# Side-chain preferences of a nanobody designed against UPF0225 protein EKL30_08970

The target is UPF0225 protein EKL30_08970, from Pseudomonadota: MQTKQDLNTCPCGGMIAGSSYAACCRPFIEGLQPAPSAEHLMRSRYTAYVMADVAYVRATWHPSTRPTDLVLESPGAPHAIRWLGLTVHSHTQLTDTQAQVMFTAKYREAGRAHRIKEHSRFVLESGQWFYVDGDVDFNQP

The starting binder is a nanobody (VHH) of 115 residues: QLQLVESGGGLVQAGGSMRLSCAASRNFDNLYDGWHRQAPGKQRELVAKWSGGSTYYADSVKGRFTISRDNTKNTVYLQMNSLKVEDTAVYYCAAFSVRLRARNWGQGTQVTVSS

Structure prediction before any mutation:
Amino acid sequence: MQTKQDLNTCPCGGMIAGSSYAACCRPFIEGLQPAPSAEHLMRSRYTAYVMADVAYVRATWHPSTRPTDLVLESPGAPHAIRWLGLTVHSHTQLTDTQAQVMFTAKYREAGRAHRIKEHSRFVLESGQWFYVDGDVDFNQP
Amino acid sequence: QLQLVESGGGLVQAGGSMRLSCAASRNFDNLYDGWHRQAPGKQRELVAKWSGGSTYYADSVKGRFTISRDNTKNTVYLQMNSLKVEDTAVYYCAAFSVRLRARNWGQGTQVTVSS
């Protein structure tokens, strides 16, 4: 009965490294409480992408930039992209209601790893953090 | 949003050729593209894709199928030669949207190869 360790590790890697999904992103994704910071929100959005939770990703996108028809592939579909991990490089609180997060997200497709590096902008409105947009550097071909 | 529309499918005799097209609503310069297919009763499978400046093909189509693109028309192509009955499927194009962090699919085009 020793093989169950780390199976619950949060896809985002955790605010505290190695934290479980239940202790990290689950309360935010399941709507039990709002994300308390831009970094918490960004990590929960990453985890929602991993889980293909379209509703959470859209709900946490600021209305001014929210896509109208986001579709995510089911996890485990043949040849689906597979998220490999998240590295948060910095989190900067600019004002009480504005913050930025720089991160790299990695994914695999057809046996090849890819990177998305982003400098993301977040705003706090009515007690909730929202993703607005970001400057994205994609691993060029 | 990126919209992908496949065309060029239809009925073709075994040994024949066919070229599929996928028109996109946006420039492909920063998007990953690929072709997938789904035979009746089977799961969707990768046929061909661009990745890291190179191309990949499924073993079952290697040497017979070729992908290409025309960026001036925002269109990608799948040239299919030496077609076999086993190539019968709905063919889908796909592109990865960096903004959305999501792959987008077309509606598909039917290819039927008769003996």

The target site combines helical residues (Tyr46, Tyr49), largely hydrophobic strand residues (Trp83, Tyr107, Ile116, Phe138) and neighbouring loops, with acidic groups at Glu73, Glu109 and Glu118. The starting binder meets it mainly through its third complementarity-determining region (CDR3). Numbering is sequential along each chain and follows no antibody scheme.

All structures and outcomes described here come from computation rather than experiment. Each trial mutates the current lead, meaning the best design so far, and is compared with it.

## 1. p.Leu100Val

Binder Leu100, in CDR3, rests against target Pro67 and Leu70 and forms a backbone hydrogen bond to Tyr49. The p.Leu100Val variant is predicted to perform worse than the starting design, so leucine stays. Valine keeps these contacts and adds target Trp61, which leaves the decline without an evident cause.

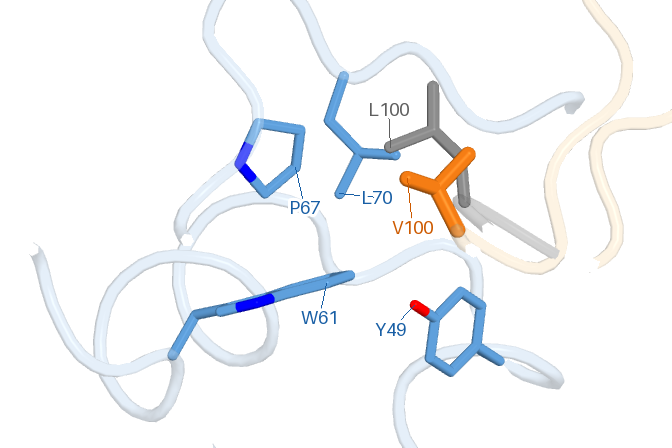
Close-up of p.Leu100Val with target Tyr49, Trp61, Pro67 and Leu70, showing the old side chain in gray, the new one in orange and target residues in blue. In every panel, a dashed line is a polar contact in that particular model; the text follows the consensus of the predictions, so the two can differ.

## 2. p.Asp33Met and p.Arg101Trp

Binder Asp33, in CDR1, has no persistent target contact. Arg101, in CDR3, lies against target Tyr49 and Trp83, forms a salt bridge with Glu118 and hydrogen-bonds to Tyr131. Carrying p.Asp33Met and p.Arg101Trp, the modelled complex appears more stable, and this variant becomes the current lead.

The binder shifts its pose, with Met33 still unengaged. Trp101 gives up the polar links and settles among target Tyr46, Tyr49, Trp83, Phe103, Ala105 and Ile116. Burying an indole in this aromatic pocket plausibly outweighs the lost salt bridge, although neither mutation can be credited alone.

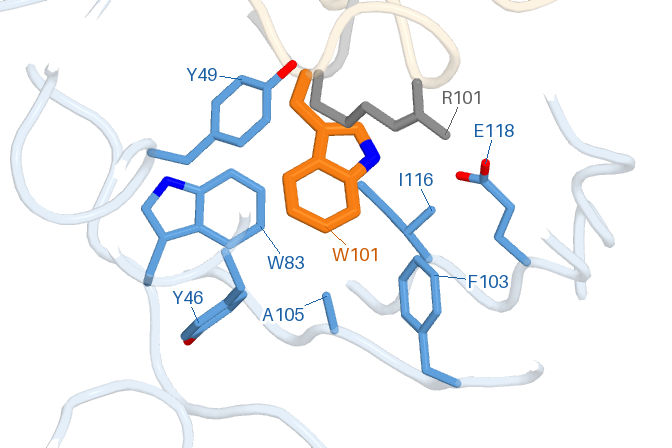
Close-up of p.Arg101Trp with target Tyr46, Tyr49, Trp83, Phe103, Ala105, Ile116 and Glu118.

## 3. p.Tyr56Phe and p.Phe96Ser

Binder Tyr56, in CDR2, contacts target Arg112, while Phe96, in CDR3, covers target Ile81, Tyr107 and Ile116. With p.Tyr56Phe and p.Phe96Ser, binding is expected to decrease sharply, and both are discarded. The variant cannot be placed reliably on the target. A small polar serine would probably leave the hydrophobic patch uncovered, but losing the hydroxyl of binder Tyr56 may also contribute.

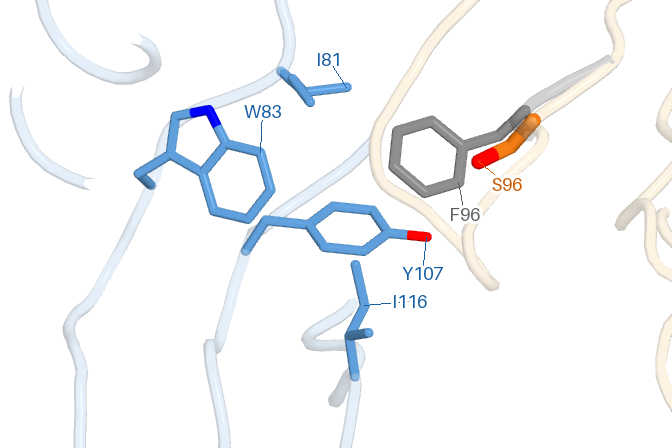
The p.Phe96Ser mutation, laid onto the earlier design's pose, with target Ile81, Trp83, Tyr107 and Ile116.

## 4. p.Asn30Tyr

Binder Asn30, in CDR1, makes no lasting contact with the target. Predicted affinity following p.Asn30Tyr turns out lower, and the current lead stands.

The tyrosine only grazes target Phe138, and the pose changes. Binder Leu31 gains contacts with target Tyr107 and Phe138, and binder Tyr32 with Glu109. However, binder Tyr56 leaves target Arg112, and binder Phe96 leaves Tyr107 and Ile116. The new CDR1 contacts apparently fail to compensate for the packing they displace.

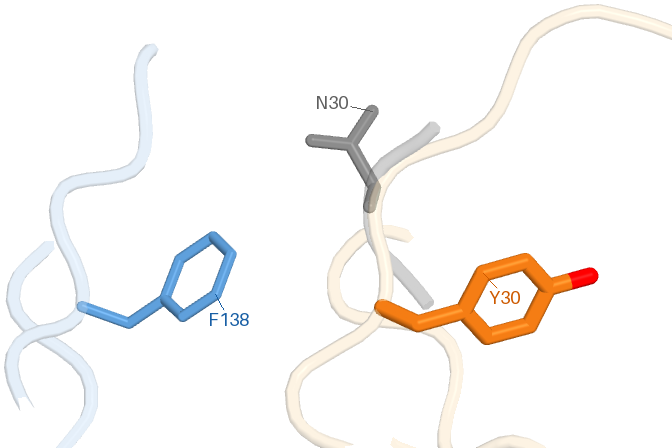
Close-up of p.Asn30Tyr with target Phe138.

## 5. p.Phe28Leu

Binder Phe28, also in CDR1, has no consistent partner on the target. The p.Phe28Leu variant is predicted to perform better than the current lead and replaces it. Leucine has no consistent partner either, so direct contacts do not explain the gain.

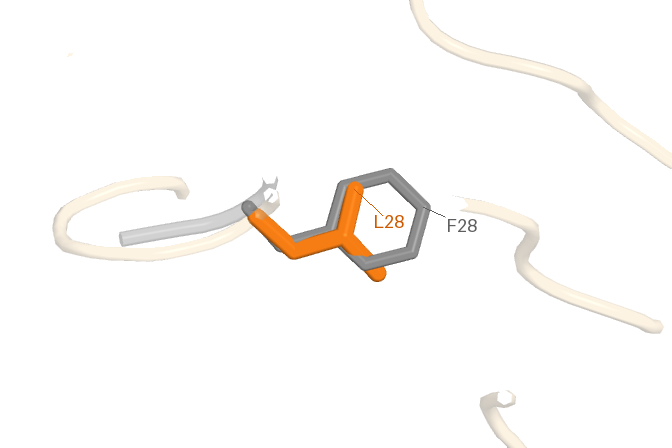
Close-up of p.Phe28Leu, with no target residue near enough to be drawn.

## 6. p.Arg103Tyr

Binder Arg103, in CDR3, lies against target Glu73 and Glu109, forms salt bridges with both and hydrogen-bonds to the backbone of His79. Carrying p.Arg103Tyr, the modelled complex appears far less stable than the current lead, and arginine is retained. No dependable pose emerges. Tyrosine is uncharged, and the likely difficulty is that the two target carboxylates lose a shared positive partner.

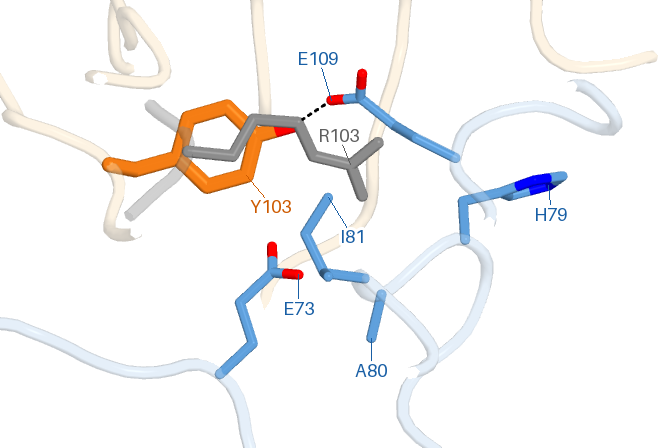
Close-up of p.Arg103Tyr with target Glu73, His79, Ala80, Ile81 and Glu109.

## 7. p.Trp101Met

Binder Trp101 occupies the pocket formed by target Tyr46, Tyr49, Trp83, Phe103, Ala105 and Ile116. With p.Trp101Met, binding is expected to fall far below that of the current lead, so tryptophan stays. The variant's position on the target is too uncertain to assign contacts. Since methionine is also nonpolar, the result suggests that the pocket prefers a broad, rigid ring to a slender, flexible chain.

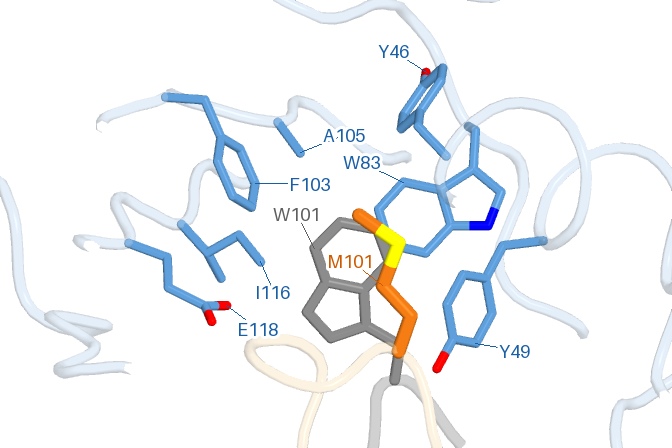
Close-up of p.Trp101Met with target Tyr46, Tyr49, Trp83, Phe103, Ala105, Ile116 and Glu118.

## 8. p.Gly52Gln

Binder Gly52, in CDR2, lightly brushes target Phe138 and Asn139. Computed affinity following p.Gly52Gln is essentially unchanged, and the mutation is not carried forward. Glutamine rests on target Phe138 and hydrogen-bonds to the backbone of Arg115, while binder Leu46 and Trp105 pick up target Ala110 and His79, respectively. The cost of ordering and desolvating a flexible polar side chain may cancel these additions.

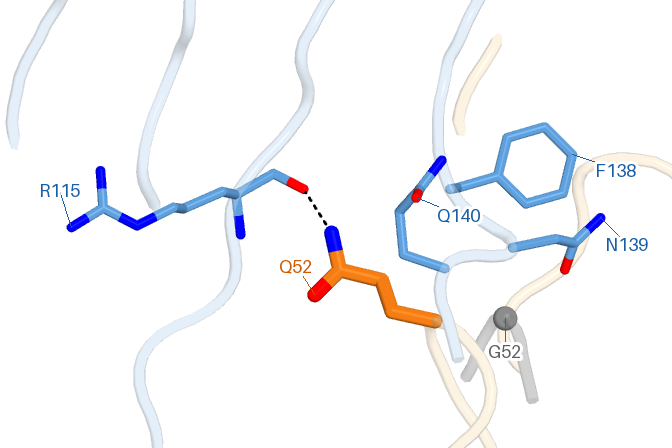
Close-up of p.Gly52Gln with target Arg115, Phe138, Asn139 and Gln140.

## 9. p.Gly53Val and p.Arg103His

Binder Gly53, in CDR2, has no regular target contact, whereas Arg103 pairs with target Glu73 and Glu109 and bonds to the His79 backbone. The variant combining p.Gly53Val and p.Arg103His is predicted to perform worse than the current lead, and neither mutation is kept.

Val53 remains unengaged. His103 touches target Glu73 and hydrogen-bonds to Glu109, but both salt bridges and the His79 bond disappear. Surrounding contacts also rearrange: binder Gln43 gains target Pro78, for example, while binder Gln1 loses its backbone hydrogen bond to Asp69. A shorter, mostly neutral histidine probably replaces arginine poorly, though an effect of the valine cannot be excluded.

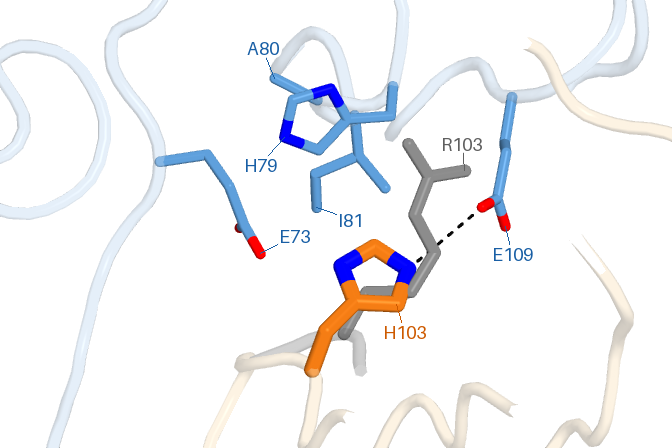
Close-up of p.Arg103His with target Glu73, His79, Ala80, Ile81 and Glu109.

## 10. p.Ser97Asp

Binder Ser97 lies in CDR3 but does not steadily touch the target. Carrying p.Ser97Asp, the modelled complex appears more stable, and the mutation joins the current lead. Aspartate forms no steady target contact either. It might influence the shape of the loop, but the contacts offer no explanation.

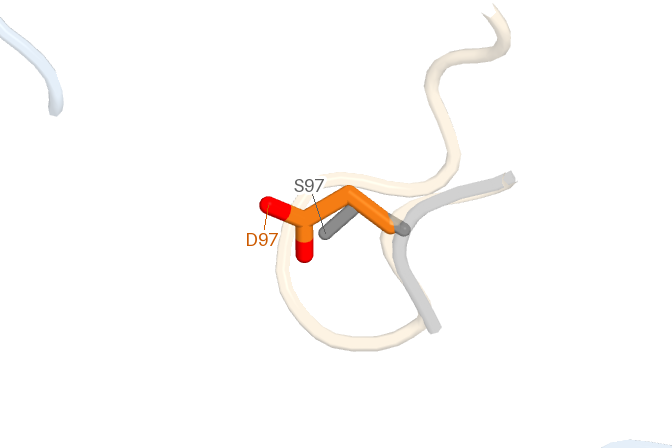
Close-up of p.Ser97Asp, with no target residue close enough to be shown.

## 11. p.Ser51Leu

Binder Ser51, in CDR2, sits against target Phe138. With p.Ser51Leu, binding is expected to increase relative to the current lead, and leucine is adopted. It makes only glancing contacts with target Arg112, His114, Phe138 and Asn139, but binder Phe96 now also reaches Phe138. The benefit may therefore be indirect, with the branched nonpolar side chain helping the two rings to meet.

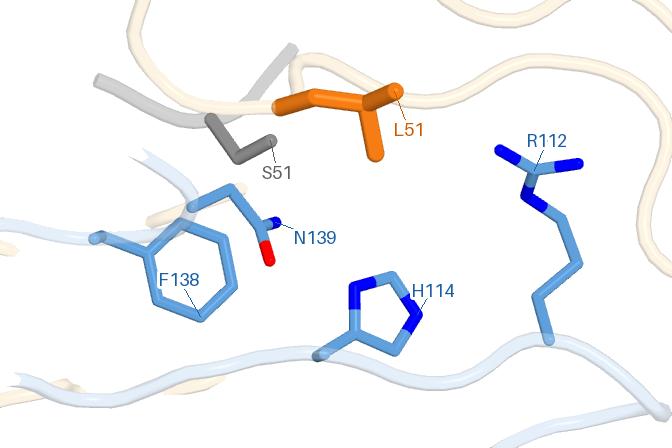
Close-up of p.Ser51Leu with target Arg112, His114, Phe138 and Asn139.

## 12. p.Arg103Val

Binder Arg103 now contacts target Ile81 in addition to Glu73, Glu109 and the His79 backbone. Predicted affinity following p.Arg103Val turns out much lower, and the mutation is dropped. Valine preserves only the Ile81 contact. Binder Gln1 also loses its bond to target Asp69, and binder Lys49 parts from His114. Together with the tyrosine and histidine variants, this suggests that the position depends on arginine's charge and reach.

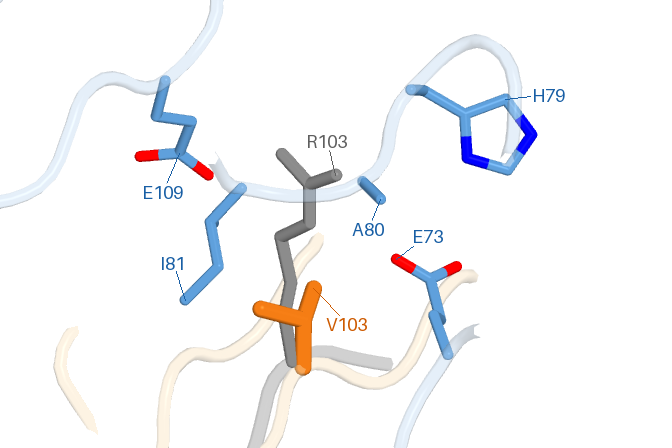
Close-up of p.Arg103Val with target Glu73, His79, Ala80, Ile81 and Glu109.

## 13. p.Ala102Ser

Binder Ala102, in CDR3, skims the target loop at Leu70, Val71 and Leu72. The p.Ala102Ser variant is predicted to perform on par with the current lead, so alanine remains. Serine adds a hydrogen bond to the backbone of target Val71, which may merely replace bonds that both groups would otherwise make with water.

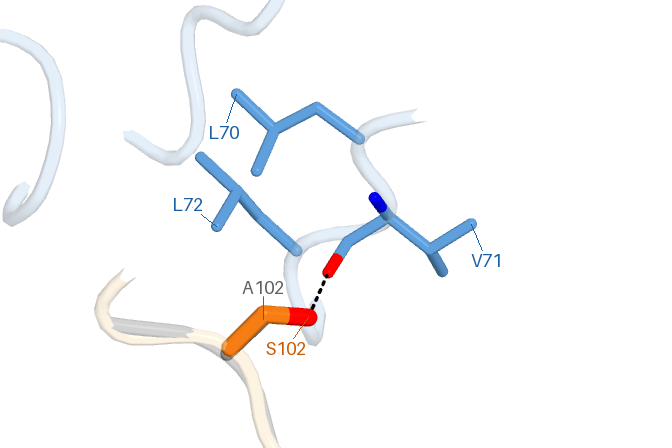
Close-up of p.Ala102Ser with target Leu70, Val71 and Leu72.

## 14. p.Phe96Trp

Binder Phe96 lies against target Ile81, Tyr107, Ile116 and Phe138. Carrying p.Phe96Trp, the modelled complex appears far less stable than the current lead, and phenylalanine is retained.

Tryptophan keeps these partners and adds target Trp83, while binder Trp101 gains a hydrogen bond to target Glu118. However, binder Arg103 loses target Ile81, and binder Gln1 loses its bond to Asp69. These changes do not readily account for so large a decline, although the bulkier ring may crowd its neighbours. A preference for an intermediate size would also fit the serine variant in trial 3.

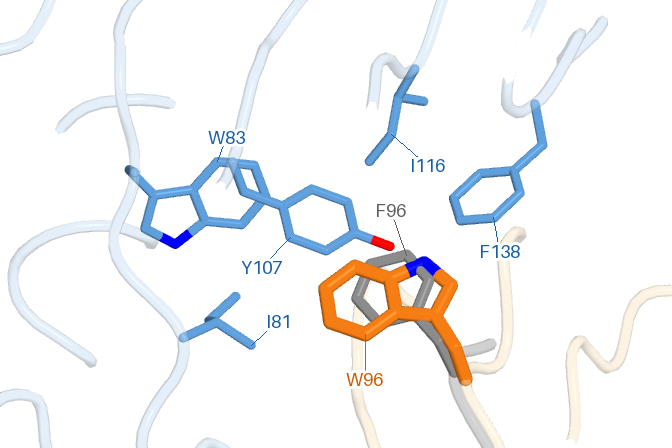
Close-up of p.Phe96Trp with target Ile81, Trp83, Tyr107, Ile116 and Phe138.

## 15. p.Leu51Met

Binder Leu51 lightly touches target Arg112, His114, Phe138 and Asn139. With p.Leu51Met, binding is expected to decrease relative to the current lead, so leucine stays. Methionine brushes only target Phe138, and binder Phe96 loses its contact with that residue. This ring contact is present with leucine and absent with both serine and methionine, which supports an indirect role for side-chain shape at position 51.

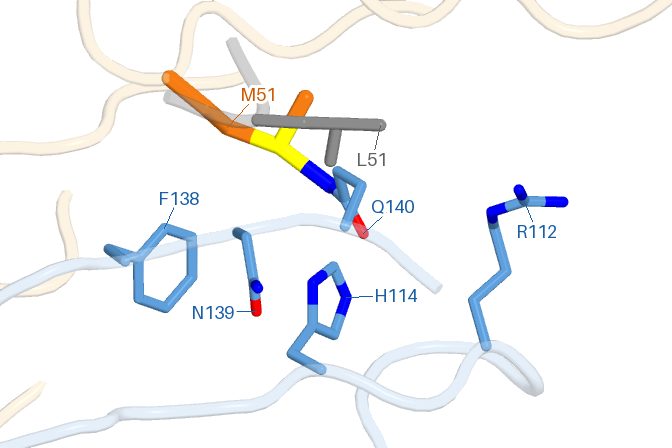
Close-up of p.Leu51Met with target Arg112, His114, Phe138, Asn139 and Gln140.

## The resulting design

The best design overall is the variant from trial 11, carrying p.Phe28Leu, p.Asp33Met, p.Ser51Leu, p.Ser97Asp and p.Arg101Trp. It is predicted to perform far better than the starting binder, and its interface is modelled with confidence.

Its sequence is: QLQLVESGGGLVQAGGSMRLSCAASRNLDNLYMGWHRQAPGKQRELVAKWLGGSTYYADSVKGRFTISRDNTKNTVYLQMNSLKVEDTAVYYCAAFDVRLWARNWGQGTQVTVSS

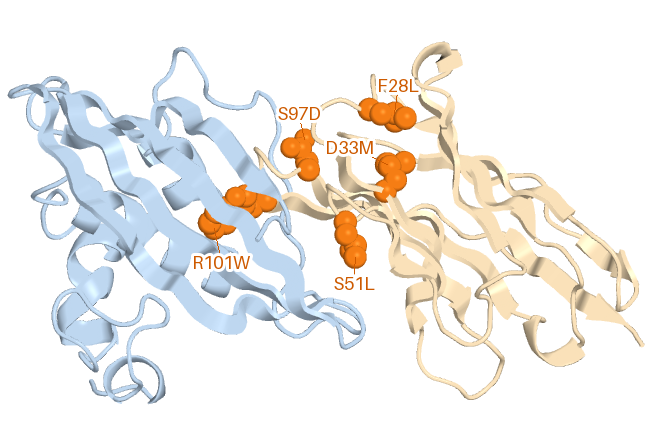
The whole final complex, with the target in pale blue, the binder in pale orange and the side chains that differ from the start as orange spheres.

## What the target asks of a binder

The predictions favor an interface carried by three CDR3 side chains. Binder position 101 suits tryptophan, whose broad ring fills the pocket around target Tyr46, Tyr49, Trp83 and Phe103. Position 96 suits phenylalanine, which covers target Ile81, Tyr107, Ile116 and Phe138. Position 103 suits arginine, whose long, positive side chain pairs with both target Glu73 and Glu109.

Around this core, the predictions favor binder Leu51, apparently as a support for Phe96, and also Leu28 and Asp97, for reasons the contacts do not reveal. The separate contribution of Met33 is unknown.

They argue against removing the charge at binder position 103, exchanging the ring at 101 for methionine, and enlarging or probably shrinking the side chain at 96. Valine at 100, tyrosine at 30 and methionine at 51 are also disfavored. Extra hydrogen bonds from positions 52 and 102 bring no clear predicted gain, so matching shape and charge appears to matter more at this site than accumulating contacts.